Researcher: The target is the bacterial toxin Y4kP: MKIEWLPVAEKNRASQLAYVAERNLWAAIDMGDAIEAAVERLVEHPHIGRLGRREGTRELVVVGTPYVIAYRIESETVVILRLLHGAQRWPRRL

The starting nanobody, numbered sequentially along its chain, is: EVQLQASGGGLVQAGGSLRLSCAASGRTSSILIVAWFRQAPGKEREFVTAIIWSSDLTSYTDSVKGRFTISRDNAKNTVYLEMNSLKPEDTAVYYCATVTKKGGLPHTDEEIYNYWGQGTQVTVSS

In silico complex, binder last:
Amino acid sequence: MKIEWLPVAEKNRASQLAYVAERNLWAAIDMGDAIEAAVERLVEHPHIGRLGRREGTRELVVVGTPYVIAYRIESETVVILRLLHGAQRWPRRL
Amino acid sequence: EVQLQASGGGLVQAGGSLRLSCAASGRTSSILIVAWFRQAPGKEREFVTAIIWSSDLTSYTDSVKGRFTISRDNAKNTVYLEMNSLKPEDTAVYYCATVTKKGGLPHTDEEIYNYWGQGTQVTVSS
């Protein structure tokens, strides 16, 4: 499977990593590694995420973080739609 | 073994700007974090800012946020510190340092840094 990140998802990732890094650079390294590991699991096993809150989407918890990857499977591609804090209000559209 | 060469210090009027450079050589692929520390006369050395070598993520002490910017030039193995809106209390010897092995202590703790450059003097006059 290939991975594609929507621009908004890249912005989500960058903003969250910058927020963490401001307080703890080691934690930012660990979070970046956790996100990468979660995406790698989706490359190998794209259906491991739960069915998402929005039709046609799936959600995978990023192990060791409060974050969730919202994604869609399109042919041979996993499309990363968002990286969201699990407690935050879910956007109306993904 | 990593060698660090800090440069760019000098005398500047309050409100002015300076750019410091920290050029790294040797086994630079082992660098995890590059940090700037400073030591004012009669004071303990303190953390100023740091950057993750591989990802451009940064951390700043509160007193320099919005005035100082740390950056990295991958092609030159050099880290820069852009200092703007300088104040007399920024007067210090500035040191760059690297850590090459992750440990349990925070990145603001100077004890984790195993390679240090020579200091460069920054003097801000009123």
């Amino acid at each position: 499977m290939k991975i594609e990140w929507l621009p908004v998802a890249e912005k989500n990732r960058a903003s969250q990593l910058a927020y963490v890094a401001e307080r703890n650079l080691w934690a930012a390294i660990d979070m970046g590694d956790a996100i990468e590991a979660a995406v790698e699991r989706l490359v190998e096993h794209p259906h491991i995420g739960r069915l998402g809150r929005r039709e046609g989407t799936r959600e995978l918890v990023v192990v060791g973080t409060p974050y969730v990857i919202a994604y869609r499977i399109e042919s041979e591609t996993v499309v990363i739609l968002r990286l969201l804090h699990g407690a935050q209000r879910w956007p109306r559209r993904l | 073994e990593v060698q660090l060469q800090a440069s760019g210090g000098g005398l500047v009027q309050a409100g002015g700007s300076l750019r410091l450079s920290c050029a790294a050589s040797g086994r630079t692929s082992s660098i995890l974090i590059v940090a700037w520390f400073r030591q004012a006369p009669g004071k303990e050395r303190e953390f100023v800012t740091a950057i993750i070598w591989s990802s451009d993520l940064t951390s700043y002490t509160d007193s320099v946020k919005g005035r100082f910017t740390i950056s990295r030039d991958n092609a030159k193995n050099t880290v820069y510190l852009e200092m703007n809106s300088l104040k007399p209390e920024d007067t210090a010897v500035y040191y760059c340092a690297t850590v090459t092995k992750k440990g349990g202590l925070p990145h603001t703790d100077e004890e984790i840094y195993n390679y240090w450059g020579q200091g460069t003097q920054v003097t801000v006059s009123s």

Modeller: Every structure and binding outcome here is computed, not measured.

Researcher: Ile31 in the binder's CDR1 makes no lasting contact, while Lys102 in CDR3 rests on target Trp26 and salt-bridges to target Asp30. Is predicted binding weaker or stronger with Ile31→Arg and Lys102→Arg?

Modeller: Stronger, so this becomes the baseline. Arg31 stays clear, and Arg102 keeps both contacts. Its flat, charged tip may suit an aromatic ring beside an acid, though either edit could be responsible.

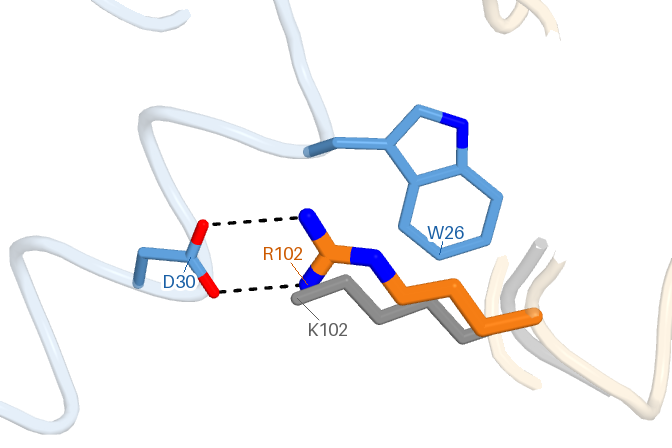
Lys102→Arg beside target Trp26 and Asp30, with the old side chain gray, the new one orange and the target blue. Dashes in these pictures mark polar contacts in a single prediction; a bond that most other predictions lack is treated as absent in the text.

Researcher: In CDR2, Ile52 contacts target Leu25 and Ile29, and Leu57 contacts target Leu17 and Ala21. Do Ile52→Ser and Leu57→Val improve or worsen modelled binding?

Modeller: They worsen it. Ser52 loses Leu25, Val57 trades Ala21 for Leu25 and Ala28, and binder Ser59 loses its hydrogen bond to target Glu22. Smaller side chains probably cover this hydrophobic patch less well.

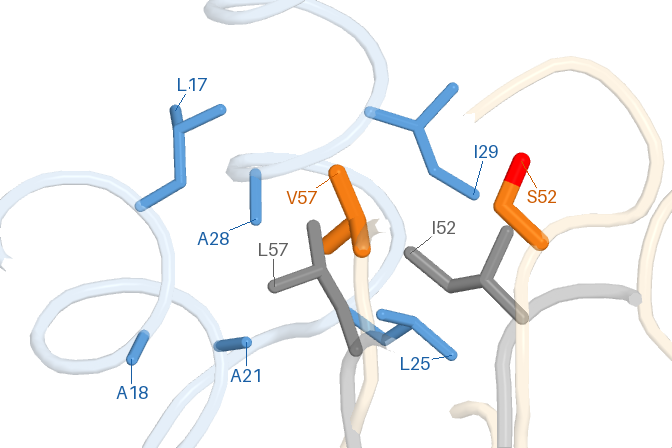
Ile52→Ser and Leu57→Val near target Leu17, Ala21, Leu25 and Ile29.

Researcher: Leu105 in CDR3 hydrogen-bonds through its backbone to target Trp26. With Leu105→Phe and Leu57→Asp, does the binder hold on as well?

Modeller: About as well, by prediction, and the baseline stays. Asp57 still meets target Leu17 and Ala21, and Phe105 keeps the bond, which needs no particular side chain.

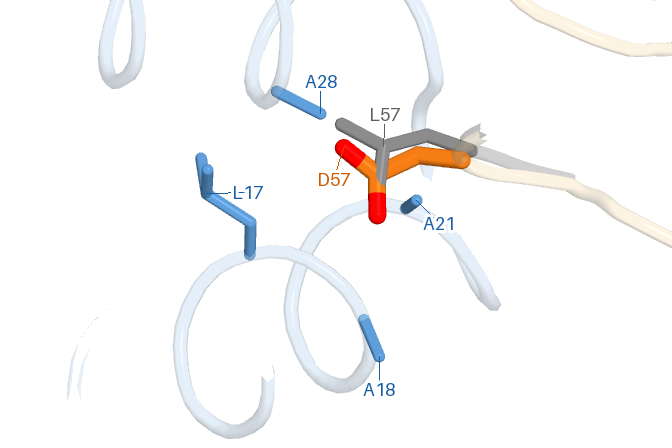
Leu57→Asp near target Leu17 and Ala21.

Researcher: Should I expect a boost from Arg102→Lys, at the salt bridge, with Gly103→Pro, which has no steady contact?

Modeller: No, expect a steep decline, with no reliable pose. Lysine was compatible with the starting pose, so I suspect proline constrains CDR3 badly here.

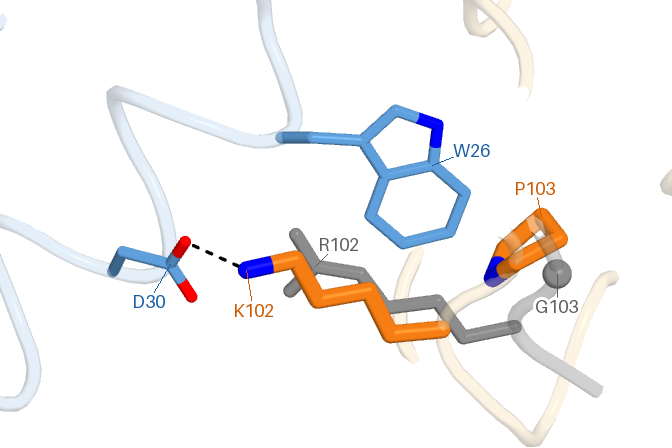
Arg102→Lys and Gly103→Pro near target Trp26 and Asp30.

Researcher: Ile51 in CDR2 grazes target Leu25. His107 in CDR3 contacts target Asn24 and Leu25, hydrogen-bonding to the latter's backbone. Weaker or stronger with Ile51→Tyr and His107→Phe?

Modeller: Predicted to be far weaker, without a trustworthy pose. Phenylalanine cannot make that side-chain bond, and tyrosine may crowd the base of CDR2.

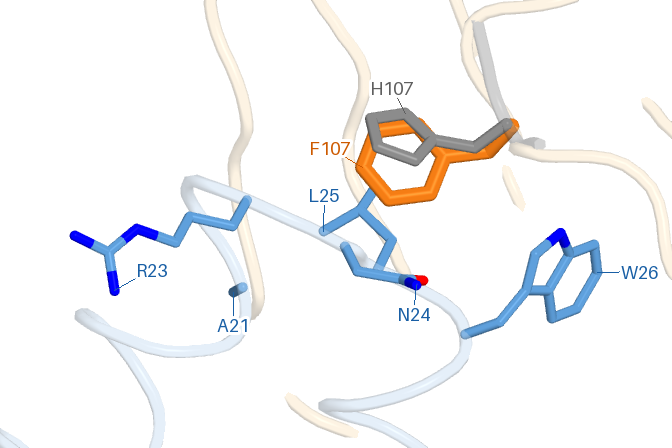
His107→Phe, laid onto the earlier pose, near target Asn24, Leu25 and Trp26.

Researcher: Thr58 in CDR2 brushes target Ala21, Glu22 and Leu25. Does Thr58→Val, with Ile52→Pro on the hydrophobic patch, help or hurt?

Modeller: Neither; the prediction looks neutral, so the baseline stands. Pro52 keeps target Leu25 and Ile29, and Val58 remains peripheral. Binder Leu57 gains contacts while Ser59 and Ile112 lose some, perhaps an even trade.

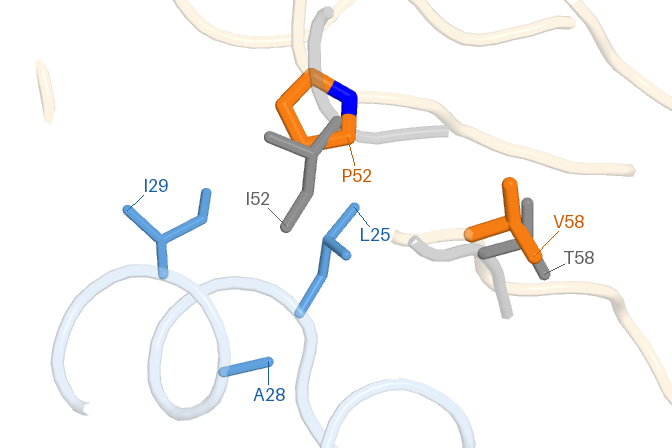
Ile52→Pro and Thr58→Val near target Leu25, Ala28 and Ile29.

Researcher: At that peripheral position and the salt bridge, do Thr58→Leu and Arg102→Lys preserve the hold?

Modeller: No, the modelled hold is weaker. Leu58 only skims the target, and Lys102 keeps target Trp26 and Asp30. A preference for arginine would fit, but the contacts don't settle it.

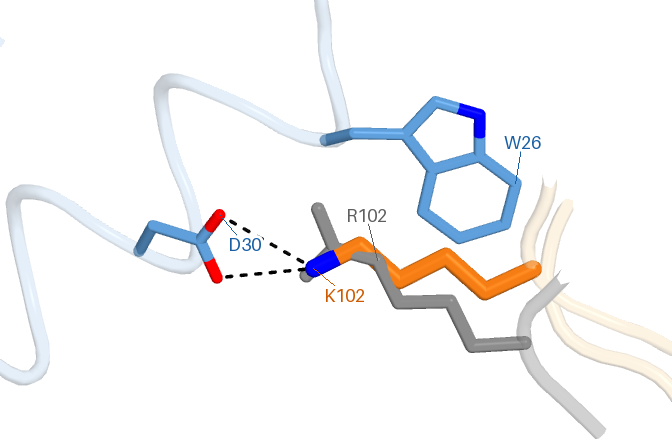
Arg102→Lys beside target Trp26 and Asp30.

Researcher: Neither Ser29 in the binder's CDR1 nor Glu111 in CDR3 has a lasting contact. Should I expect Ser29→Asp and Glu111→Arg to boost binding?

Modeller: Yes, a boost is predicted, and both join the baseline. Neither new residue engages the target, so contacts don't explain it. Loop shape or longer-range electrostatics might.

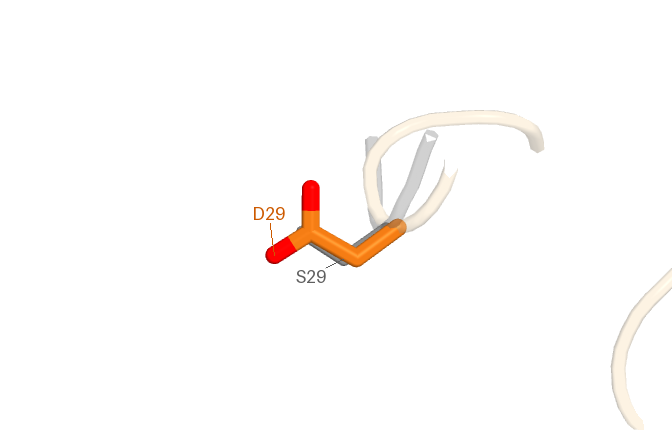
Ser29→Asp, with no target residue close enough to draw.

Researcher: Weaker or stronger with Ile51→Leu, at the edge of target Leu25, and Leu105→Ile, at the backbone bond to target Trp26?

Modeller: Far weaker in the prediction, although both contacts survive. The cause is unclear. Isoleucine's branching near the backbone could strain CDR3, or position 51 may support CDR2, since both variants altering it fare badly.

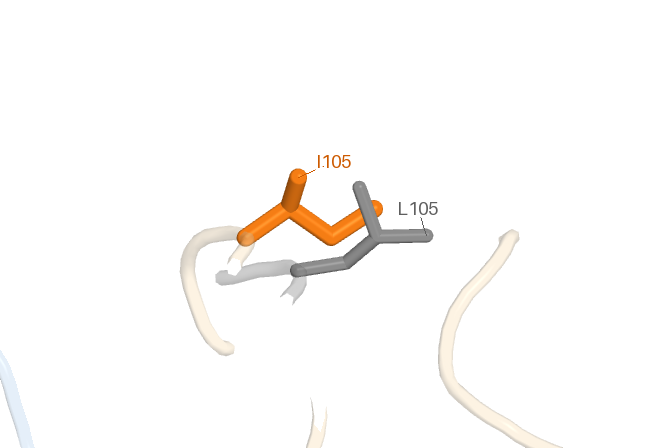
Leu105→Ile, with no target residue close enough to draw.

Researcher: Ser59 in CDR2 lies against target Glu22 and Leu25 and hydrogen-bonds to the Glu22 backbone. Does Ser59→Leu, with Ile52→Leu on the hydrophobic patch, improve or worsen things?

Modeller: It worsens predicted binding sharply, leaving no dependable pose. Leu59 removes the hydroxyl and adds bulk, a plausible cause, though Leu52 may contribute.

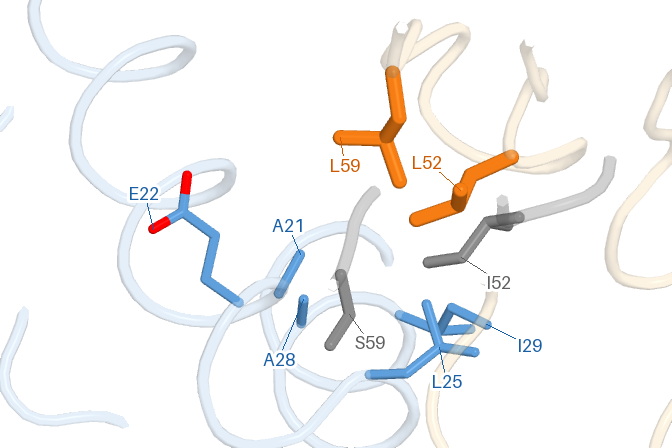
Ile52→Leu and Ser59→Leu near target Glu22, Leu25 and Ile29.

Researcher: Does it hold on as well with Ser59→Gly at that hydrogen bond and Leu57→Lys beside target Leu17 and Ala21?

Modeller: No, the predicted hold is far poorer, and the pose is uncertain. Position 57 has tolerated a charge, aspartate, so the missing hydroxyl is the likelier suspect, though lysine's length and opposite charge could matter.

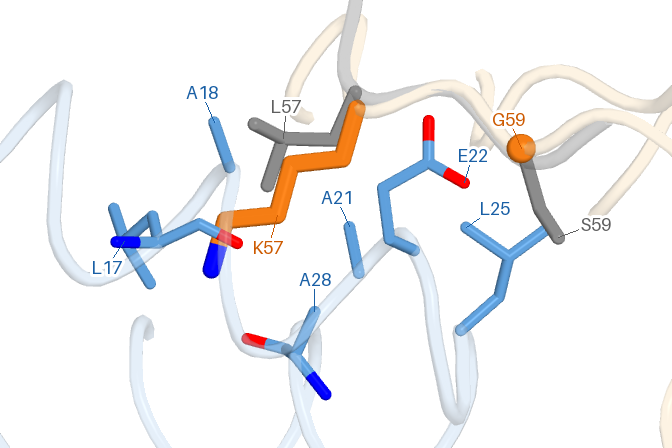
Leu57→Lys and Ser59→Gly, laid onto the earlier pose, near target Leu17, Ala21, Glu22 and Leu25.

Researcher: Leu32 in CDR1 leans on target Trp26, while Gly103 makes no steady contact. Should I expect a boost from Leu32→Ile and Gly103→Ser?

Modeller: Yes, a gain is likely, and this is the new baseline. Ile32 keeps Trp26, and Ser103 now brushes it. The pair may fit around the ring more snugly.

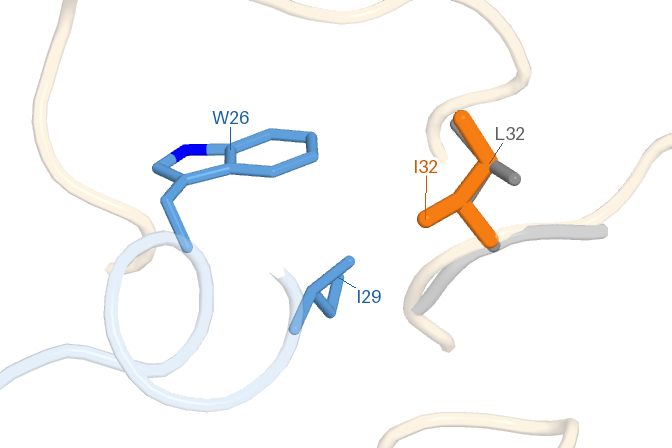
Leu32→Ile near target Trp26 and Ile29.

Researcher: Gly104 and Asp109 in CDR3 have no steady contacts. Weaker or stronger with Gly104→Pro and Asp109→Ser?

Modeller: Neither, by prediction, so they aren't kept. Both stay off the target, and the loop seems to accommodate proline here.

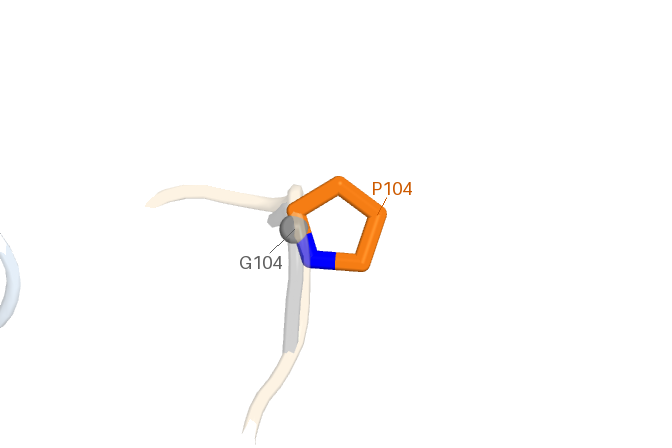
Gly104→Pro, with no target residue close enough to draw.

Researcher: Does Arg102→Lys at the salt bridge, with His107→Asp beside target Asn24 and Leu25, improve or worsen binding?

Modeller: It worsens modelled binding. Lys102 keeps its contacts. Asp107 still bonds to the Leu25 backbone but loses Asn24, and binder Ser59 loses its hydrogen bond. Histidine may offer a useful mix of ring packing and polarity, though lysine could share the blame.

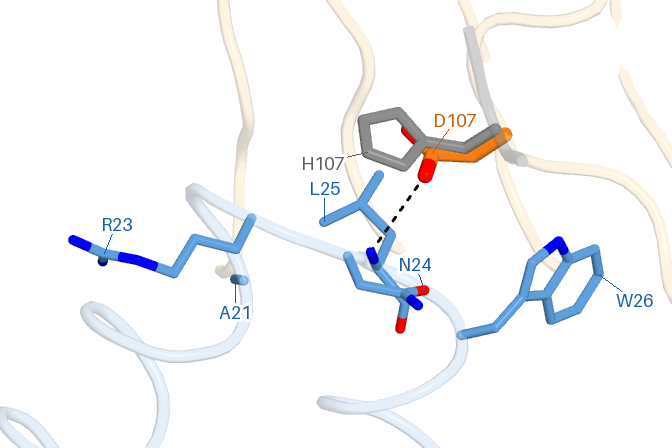
His107→Asp near target Asn24, Leu25 and Trp26.

Researcher: Ile33 in CDR1 spans target Leu25 and Trp26, and Ile112 in CDR3 meets Trp26. Is the hold as good with Ile33→Val and Ile112→Phe?

Modeller: No, it's predicted to be much worse. Val33 no longer reaches Trp26, while Phe112 still does. The backbone bond to Trp26 shifts from binder Leu105 to Ser103, suggesting that the size changes rearrange the pocket around the ring.

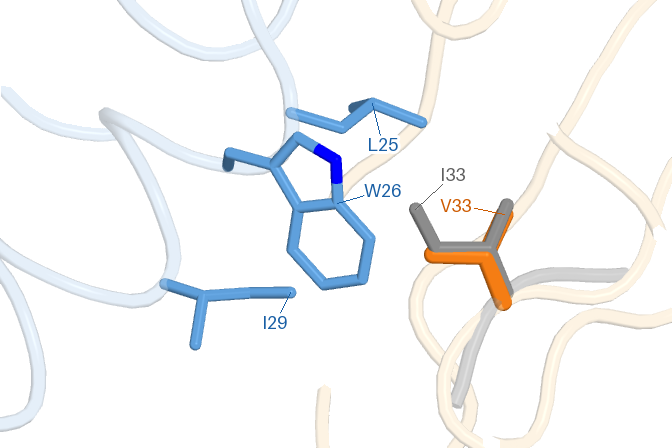
Ile33→Val near target Leu25, Trp26 and Ile29.

Researcher: Arg102 engages target Trp26 and Asp30, and Ser103 grazes Trp26. Should I expect a boost from Arg102→Ser and Ser103→His?

Modeller: No, expect a decline. Both new residues only skim Trp26, and the salt bridge is gone. Serine is probably too short, besides being uncharged.

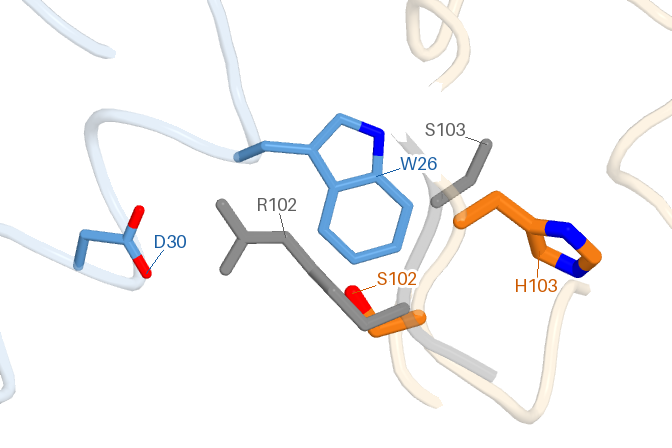
Arg102→Ser and Ser103→His near target Trp26 and Asp30.

Researcher: Binder Asp29 and Gly104 both sit off the target. Weaker or stronger with Asp29→Ser and Gly104→Pro?

Modeller: Neither in the prediction, and the baseline stays. No contact appears at either position. Asp29 looks dispensable, hinting that Arg111 mattered more in their shared step.

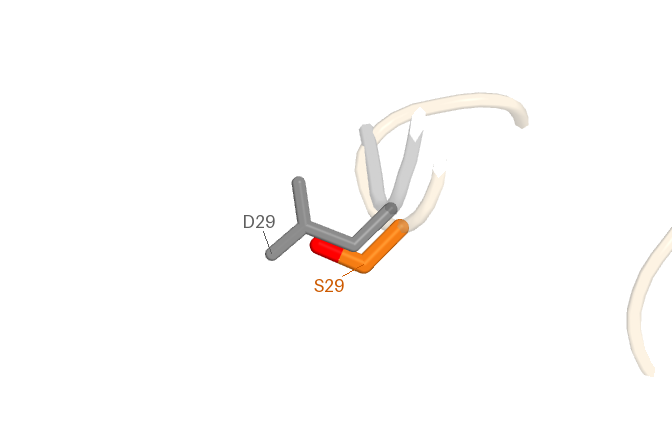
Asp29→Ser, with no target residue close enough to draw.

Researcher: Which design is best overall?

Modeller: The one carrying Ser29→Asp, Ile31→Arg, Leu32→Ile, Lys102→Arg, Gly103→Ser and Glu111→Arg. It is predicted to bind far better than the start, with moderate confidence in its interface.

Its sequence is: EVQLQASGGGLVQAGGSLRLSCAASGRTDSRIIVAWFRQAPGKEREFVTAIIWSSDLTSYTDSVKGRFTISRDNAKNTVYLEMNSLKPEDTAVYYCATVTKRSGLPHTDERIYNYWGQGTQVTVSS

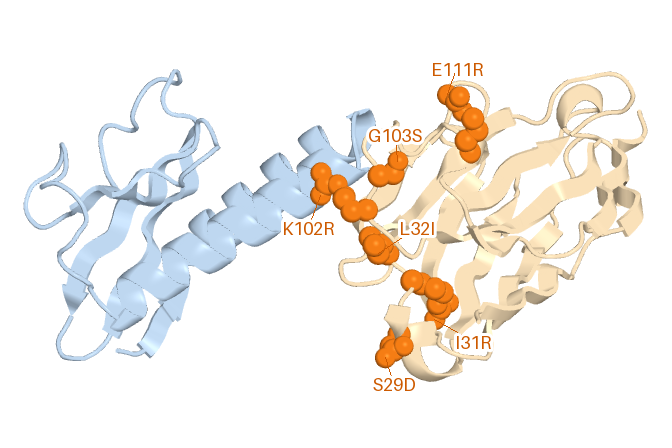
The final complex, target pale blue and binder pale orange, with changed side chains as orange spheres.

Researcher: What does this target want from a binder?

Modeller: The predictions favor close hydrophobic packing around target Leu25 and Trp26. Binder Ile32, Ile33, Val99 and Ile112 surround the tryptophan, and Leu105 bonds to it through its backbone. A nonpolar residue at binder position 52 covers target Leu25 and Ile29, while position 57, against target Leu17 and Ala21, seems less selective.

Around that core they favor polar anchors from the binder: arginine at 102 for target Asp30, framework Lys65 for target Glu22, and Ser59 and His107 for the target backbone.

They argue against removing those anchors, resizing the side chains around Trp26, replacing binder Ile51 or putting proline at 103. Because the edits come in pairs, each of these single-position preferences remains an inference.